# Nanobody variants against the sulfur carrier protein ThiS

The nanobody covered a face of Ruminococcus ThiS made of β-strands, their adjoining loops and the edge of a helix, where nonpolar side chains lay beside several glutamates. All structures and effects on binding were computed, not measured.

Target sequence: MQVNGVSIPLEKPQTLLEFLNEKGYNLHRIAVERNEKIEAKEDYATIILQDSDVIEIVSFMGGGAC

Starting nanobody sequence: QVQLVESGGGLVQPGGSLRLSCAASGFTISNYWMTWVRQAPGKGPEWIAVIFRRGAIYRTDSTKGRFTISRDNAKNTLYLQMTSLKPEDTALYYCAKLDHDDPRHQKMYRGPGTQVTVSS

In silico complex, binder last:
């Protein structure tokens, strides 16, 4: 599985929601593209991650450099 | 050096339309997540939309589909098409580049912004 261009092994079955929570993302402040499709937040709990998944996550945390 | 310069803001009547431009230099915009953010007086920053590196678009619900992010890679320019403008859309609008592969540590490089004022 790739996340933001980094290969991450999928050691066990897990949902997208479980993955995001495990990594500590603020789900209110992210957007997720999975396999070139933006996934709706209500779908996170039903999407089972696959080793073939290509995921990009954008987080708006505030406090940017300028 | 990385530079972002926004333009196209101004005073507009309610119900009007504007297209904002963000000219980028020092990097290729299709290699990064690009975003539009606004900040109204007395409010924290509010992100509006993001265009992912492969061209997928995420929009927040706050603008209810009235605003559309796009890009022209040949001109290295990001756009925000705004329609049905309301007084509550009055804010400083700026574009930003996001360039860290860890979303917990993404750095945002922004321009100085362009003012949009919606008033009769």

Residues are numbered sequentially along each chain, not by an antibody scheme. All mutations were in the binder.

## 1. Phe52Tyr + Met108Leu

Phe52 in CDR2 rested against target Ala31, Glu33, Ile38, Glu56 and Val58, while Met108 in CDR3 only grazed the target's C-terminal tail. Introducing Phe52Tyr + Met108Leu greatly decreased predicted affinity relative to the starting design. No reliable pose emerged. The added hydroxyl may have crowded an enclosed site, but neither mutation was tested alone.

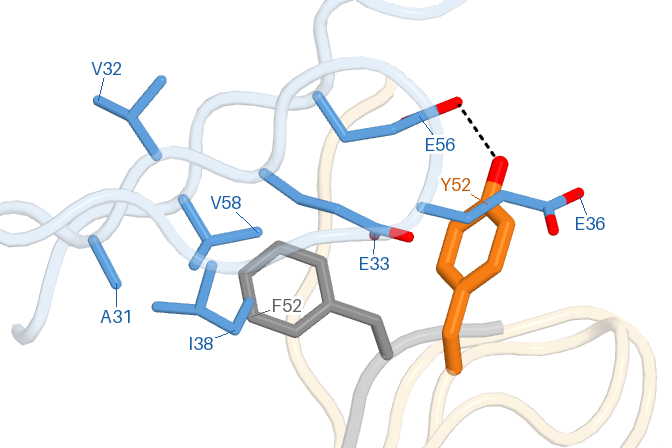
Phe52Tyr near target Ala31, Ile38 and Val58, with the old side chain gray, the new one orange and target residues blue. Only one of the repeated predictions is pictured each time, with dashes for its possible hydrogen bonds; the text goes by what most predictions agree on, which may be fewer bonds.

## 2. Tyr58Asp + Arg104Tyr

Tyr58 in CDR2 lay on target Ala31 and Ile38. Arg104 in CDR3 touched target Tyr25 and hydrogen-bonded to the Lys23 backbone. The Tyr58Asp + Arg104Tyr variant was predicted to bind worse than the starting design. It could not be placed confidently. A carboxylate would plausibly suit the nonpolar patch poorly, although either mutation could have contributed.

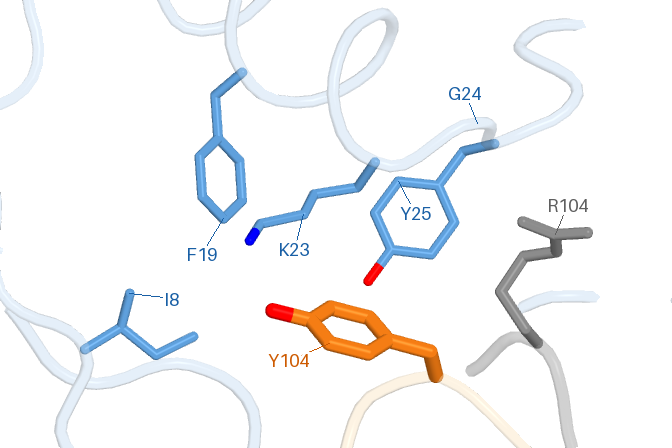
Arg104Tyr near target Lys23 and Tyr25, with the variant laid onto the earlier design's pose.

## 3. Ala56Glu + Tyr58Ala

Ala56 in CDR2 contacted target Glu33 and Ile38, sharing the latter with binder Tyr58. In the Ala56Glu + Tyr58Ala variant, predicted recognition of the target was poorer than in the starting design. The pose was uncertain, leaving repulsion from target Glu33 and loss of aromatic packing as possible causes.

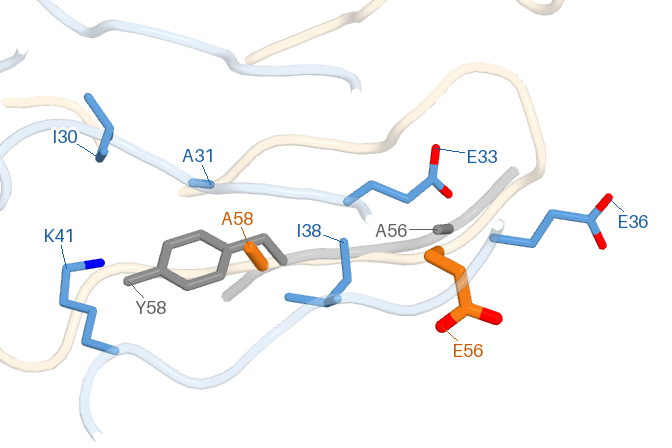
Ala56Glu + Tyr58Ala near target Ala31, Glu33 and Ile38.

## 4. Pro103Tyr

Pro103 in CDR3 sat against target Asn4 and Tyr25. Introducing Pro103Tyr greatly increased predicted affinity, and the mutation was carried forward. The tyrosine reached target Val3, Val6, Ile8 and Lys23, and its backbone hydrogen-bonded to Asn4 and Tyr25. The binder's framework also gained contacts along target Phe60 to Gly62. The larger side chain probably filled a hydrophobic patch, while replacing proline supplied a backbone NH able to donate a hydrogen bond.

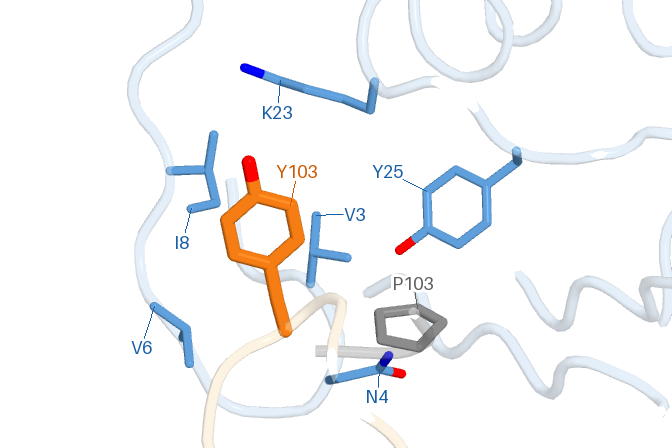
Pro103Tyr near target Val3, Val6, Ile8 and Lys23, with the old binder laid onto the new pose.

## 5. Arg54Leu + Arg104Ala

Arg54 in CDR2 formed a salt bridge with target Glu33 and touched Glu36 and Val54, whereas binder Arg104 now only brushed target Lys23 and Tyr25. Against the best design so far, the modelled binding of Arg54Leu + Arg104Ala was judged far worse. No dependable pose remained. Loss of the salt bridge was a likely cause, though it was not isolated.

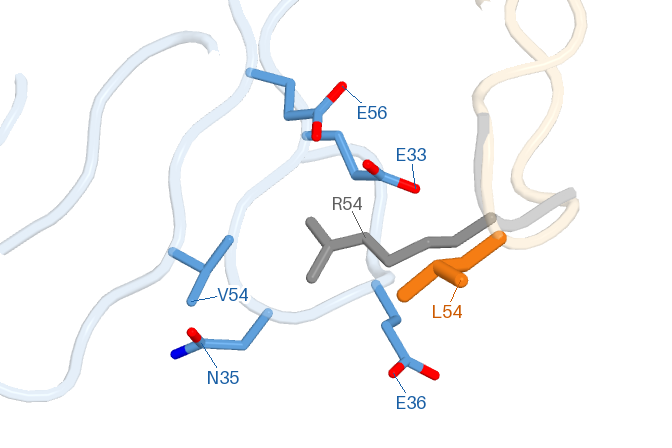
Arg54Leu near target Glu33, Glu36 and Val54.

## 6. Phe52Ser + Arg53Lys

Binder Phe52 covered the patch around target Ile38 and Val58, and its neighbour Arg53 formed a salt bridge with target Glu56. In the Phe52Ser + Arg53Lys variant, predicted recognition was far poorer than in the best design so far. Its placement was unreliable. Serine presumably left a cavity, and lysine may have kept the charge without matching arginine's geometry.

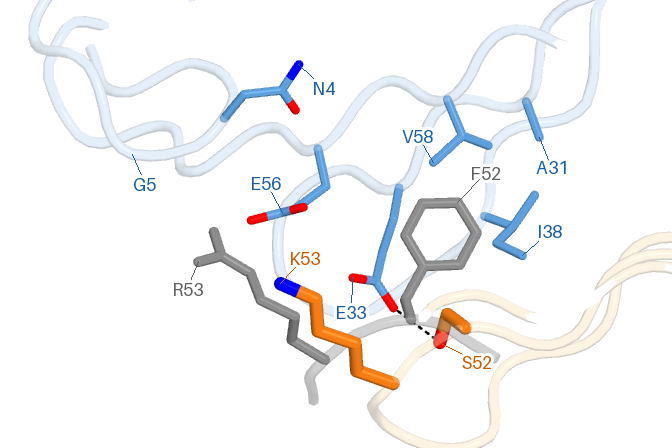
Phe52Ser + Arg53Lys near target Ile38, Glu56 and Val58.

## 7. Ala56His

Binder Ala56 fitted against target Glu33 and Ile38. Introducing Ala56His sharply decreased predicted affinity. Histidine hydrogen-bonded to target Glu33 and the Glu36 backbone, but binder Leu98 and His100 lost their respective contacts with target Val58 and Ile57. The bulkier residue may have gained local contacts at the expense of CDR3 seating.

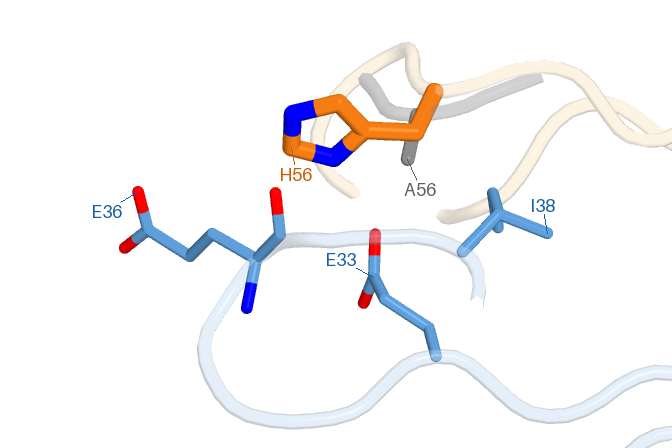
Ala56His near target Glu33, Glu36 and Ile38.

## 8. Gln106His

Gln106 in CDR3 hydrogen-bonded to the backbone of target Ser59 and lay against Ser59 and Met61. The Gln106His variant was predicted to bind worse than the best design so far. Histidine bonded to the target backbone at both Ile57 and Ser59, yet binder Trp47, Thr60 and Leu98 all lost contacts. Accommodating the rigid ring perhaps disturbed the surrounding interface.

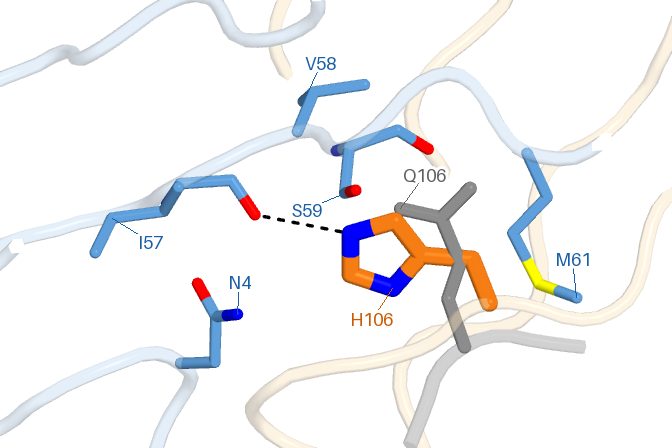
Gln106His near target Ile57, Val58, Ser59 and Met61.

## 9. Arg53Asn

Binder Arg53 paired with target Glu56. In the Arg53Asn variant, computed recognition was far poorer than in the best design so far. No confident arrangement was found. The short, neutral amide could not form the salt bridge, which probably explained the loss.

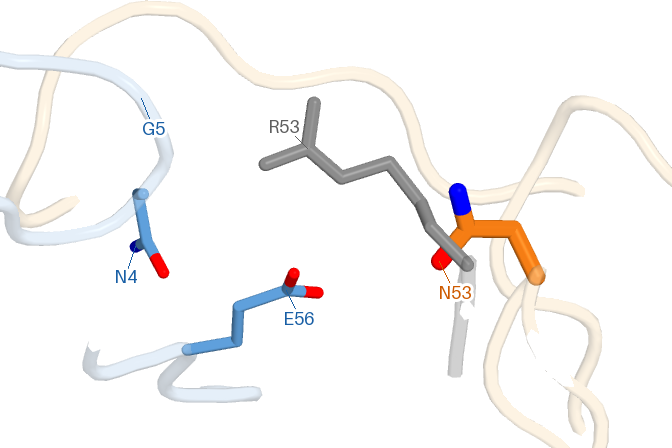
Arg53Asn near target Asn4, Gly5 and Glu56.

## 10. Tyr103His

Binder Tyr103 covered target Val3, Val6, Ile8 and Lys23. Introducing Tyr103His decreased predicted affinity. Histidine made no stable target contact, and the pose shifted, bringing binder Tyr58 into a hydrogen bond with target Lys41 while contacts elsewhere broke. The smaller, more polar ring appeared ill suited to this hydrophobic patch.

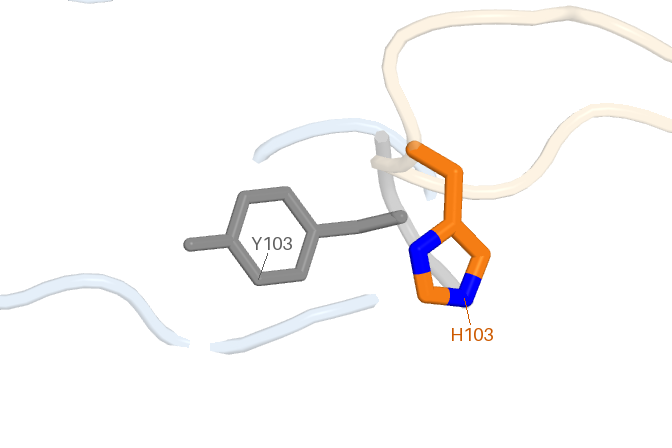
Tyr103His with the old binder laid onto the new pose and no target residue close enough to draw.

## 11. Trp33Ile + Tyr58Phe

Trp33 in CDR1 contacted target Asn4, Glu56 and Val58, with a hydrogen bond to Glu56. Binder Tyr58 lay on target Ala31, Ile38 and Phe60. The modelled binding of Trp33Ile + Tyr58Phe was judged better than that of the best design so far, and both mutations were kept.

Isoleucine still touched target Glu56 and Val58, phenylalanine retained the tyrosine's partners, and binder Arg53 added packing and a bond from its backbone to target Glu56. A smaller residue at position 33 may have let CDR2 settle closer, and phenylalanine may have suited its nonpolar surroundings, but their contributions were not separated.

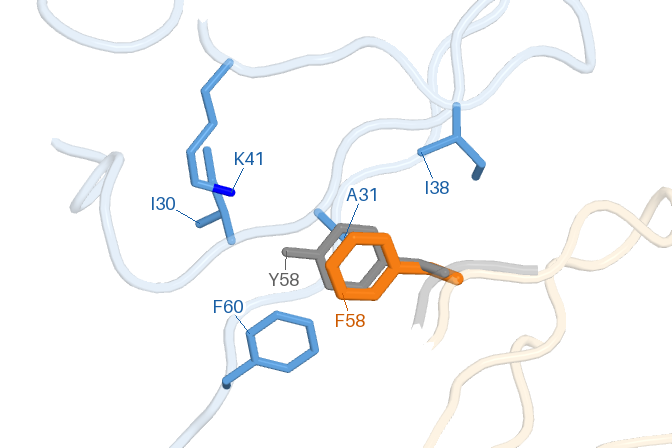
Tyr58Phe near target Ala31, Ile38 and Phe60.

## 12. Met108Glu

Binder Met108 had no persistent contact with the target. In the Met108Glu variant, predicted recognition was poorer than in the best design so far. Glutamate made no steady contact either, and binder Val50 newly touched target Phe60. The contacts did not explain the result.

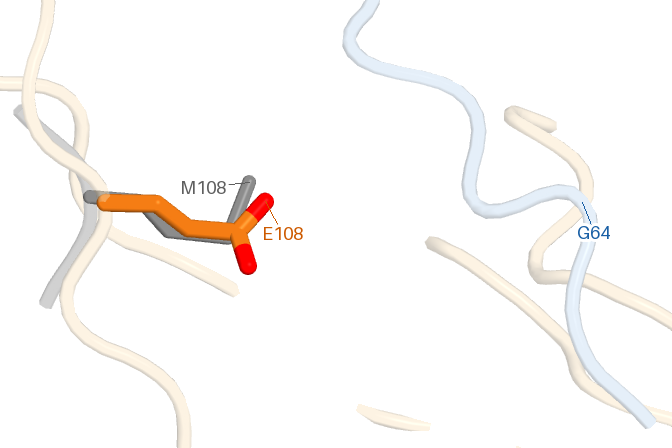
Met108Glu near target Gly64.

## 13. Tyr103Leu

Binder Tyr103 occupied its hydrophobic patch and here also hydrogen-bonded to target Lys23. Introducing Tyr103Leu left predicted affinity essentially unchanged, and tyrosine was retained. Leucine contacted target Val3, Ile8 and Lys23 and preserved the bonds from its backbone to Asn4 and Tyr25. Nonpolar bulk thus seemed to matter more than aromaticity or the hydroxyl.

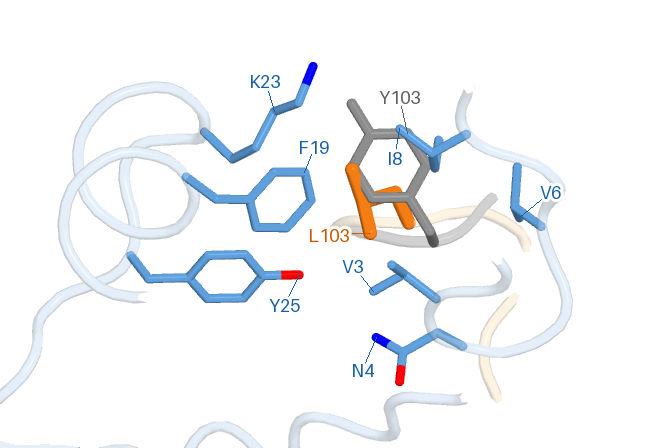
Tyr103Leu near target Val3, Ile8, Lys23 and Tyr25.

## 14. His100Phe

His100 in CDR3 lay against target Asn4 and hydrogen-bonded to it. The His100Phe variant was predicted to bind better and became the best design so far. Phenylalanine kept the packing without the hydrogen bond. A nonpolar ring may have been cheaper to bury, since histidine must give up favorable interactions with water.

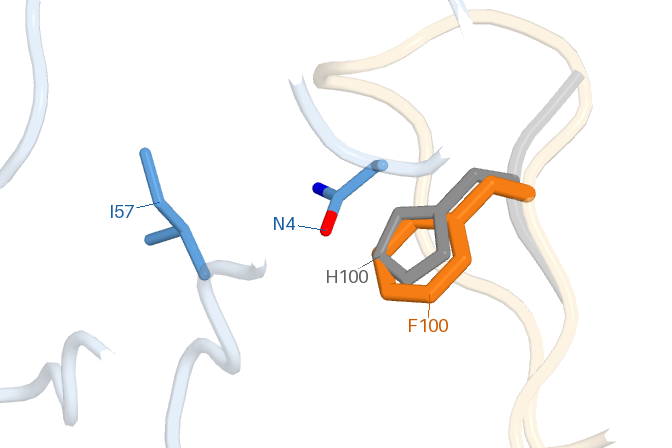
His100Phe near target Asn4 and Ile57.

## 15. Arg53Asn

Binder Arg53 now held target Glu56 through a salt bridge, packing and a hydrogen bond from its own backbone. In the Arg53Asn variant, predicted recognition was poorer than in the best design so far. Asparagine scarcely reached that glutamate, and binder Phe52, Arg54 and Arg104 also lost contacts. As in step 9, the charge pair appeared important, although the penalty was smaller here.

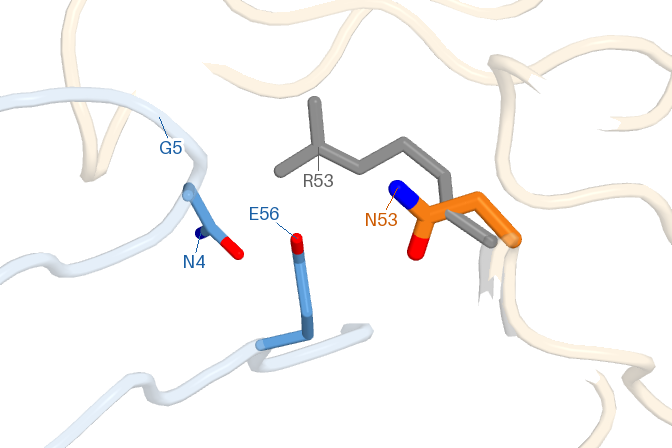
Arg53Asn beside target Glu56, Asn4 and Gly5.

## 16. Phe58Tyr + Phe100Ser

Binder Phe58 rested on target Ala31, Ile38 and Phe60, and binder Phe100 on target Asn4. Introducing Phe58Tyr + Phe100Ser greatly decreased predicted affinity. Tyrosine kept the same partners, but serine hardly met Asn4, and binder Pro45 and Arg53 lost contacts. This pointed to the missing ring at position 100 without excluding a cost from the restored hydroxyl.

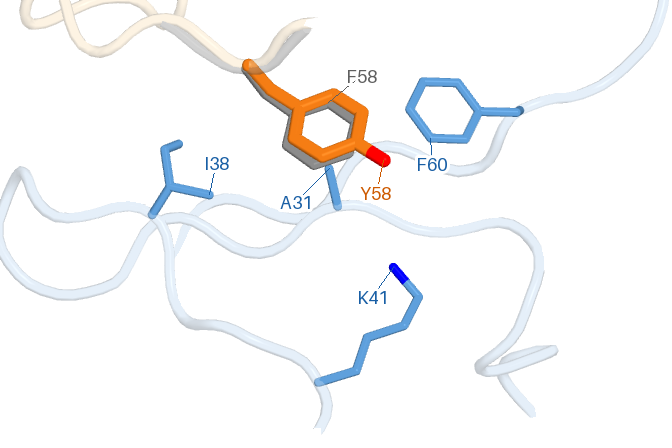
Phe58Tyr near target Ala31, Ile38, Lys41 and Phe60.

## 17. Arg54Lys + Phe58Lys

Binder Arg54 paired with target Glu33 and bonded to the Val54 backbone, while binder Phe58 covered target Ala31, Ile38 and Phe60. Against the best design so far, the computed binding of Arg54Lys + Phe58Lys was judged far worse. Lys54 touched only target Glu36, and Lys58 met target Ile38 and Cys66 but left Ala31 and Phe60. Positive charge alone apparently could not preserve arginine's bonds, and lost aromatic packing may also have contributed.

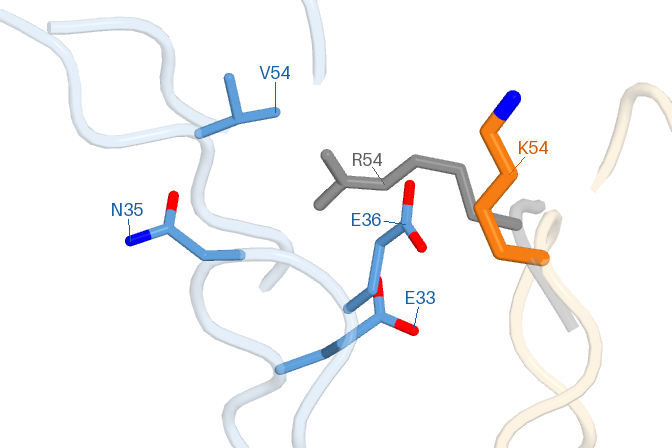
Arg54Lys near target Glu33, Glu36 and Val54.

## 18. Arg104Asp

Binder Arg104 lay along target Lys23 and Tyr25 and hydrogen-bonded to the Lys23 backbone. In the Arg104Asp variant, predicted recognition was about equal to that of the best design so far, and arginine stayed. Aspartate only skimmed target Tyr25, to which binder Tyr103 lost its backbone bond. Tolerance of a charge reversal suggested that these contacts contributed little.

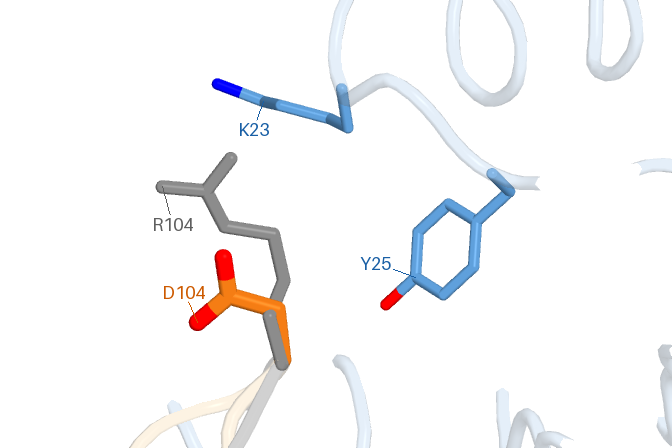
Arg104Asp near target Lys23 and Tyr25.

## 19. Tyr103Leu

With Phe100 now in the binder, Tyr103 still covered target Val3, Val6, Ile8 and Lys23. Introducing Tyr103Leu left predicted affinity about the same, and the mutation was not adopted. Leucine touched target Val3 and Lys23 and kept the bonds from its backbone, again suggesting that a large aliphatic residue sufficed.

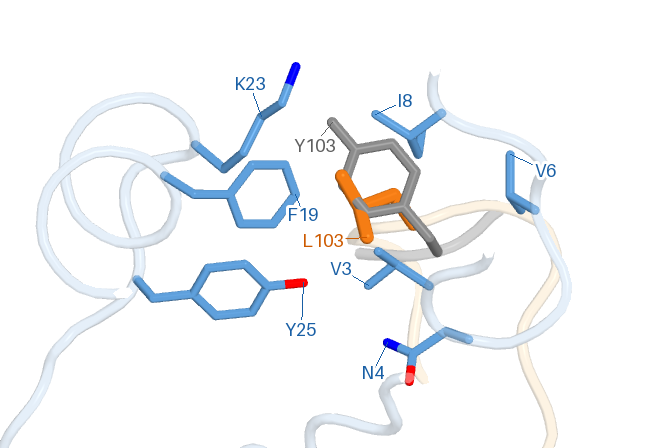
Tyr103Leu near target Val3, Val6, Ile8 and Lys23.

## The final design and the target's preferences

The best design overall came from step 14 and carried Trp33Ile + Tyr58Phe + His100Phe + Pro103Tyr. Its modelled interface was confident, and its predicted binding was far better than that of the start.

Final sequence: QVQLVESGGGLVQPGGSLRLSCAASGFTISNYIMTWVRQAPGKGPEWIAVIFRRGAIFRTDSTKGRFTISRDNAKNTLYLQMTSLKPEDTALYYCAKLDFDDYRHQKMYRGPGTQVTVSS

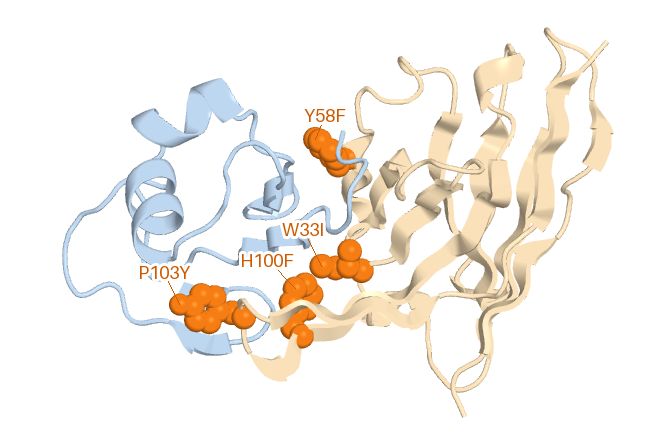
The final complex, with the target pale blue, the binder pale orange and side chains that differ from the start as orange spheres.

In CDR3, the predictions favored a large hydrophobic residue, tyrosine or leucine, at binder position 103 over the patch around target Val3, with its backbone free to hydrogen-bond. They also favored phenylalanine at position 100 against target Asn4, and glutamine at 106 beside the target Ser59 backbone. Position 104 was more permissive.

In CDR2, they favored arginines at 53 and 54 facing target Glu56 and Glu33, phenylalanines at 52 and 58 over target Ala31 and Ile38, and a small residue at 56. Isoleucine at CDR1 position 33 and framework Trp47 added packing on target Val58. The evidence for binder positions 33, 52, 54 and 58 came only from paired mutations, and Trp47 was never varied.

The predictions disfavored proline or histidine at binder position 103, bulk at 56, histidine at 106, glutamate at 108, and variants that removed the CDR2 salt bridges or aromatic rings. Extra hydrogen bonds brought no predicted benefit when contacts elsewhere in the interface were lost.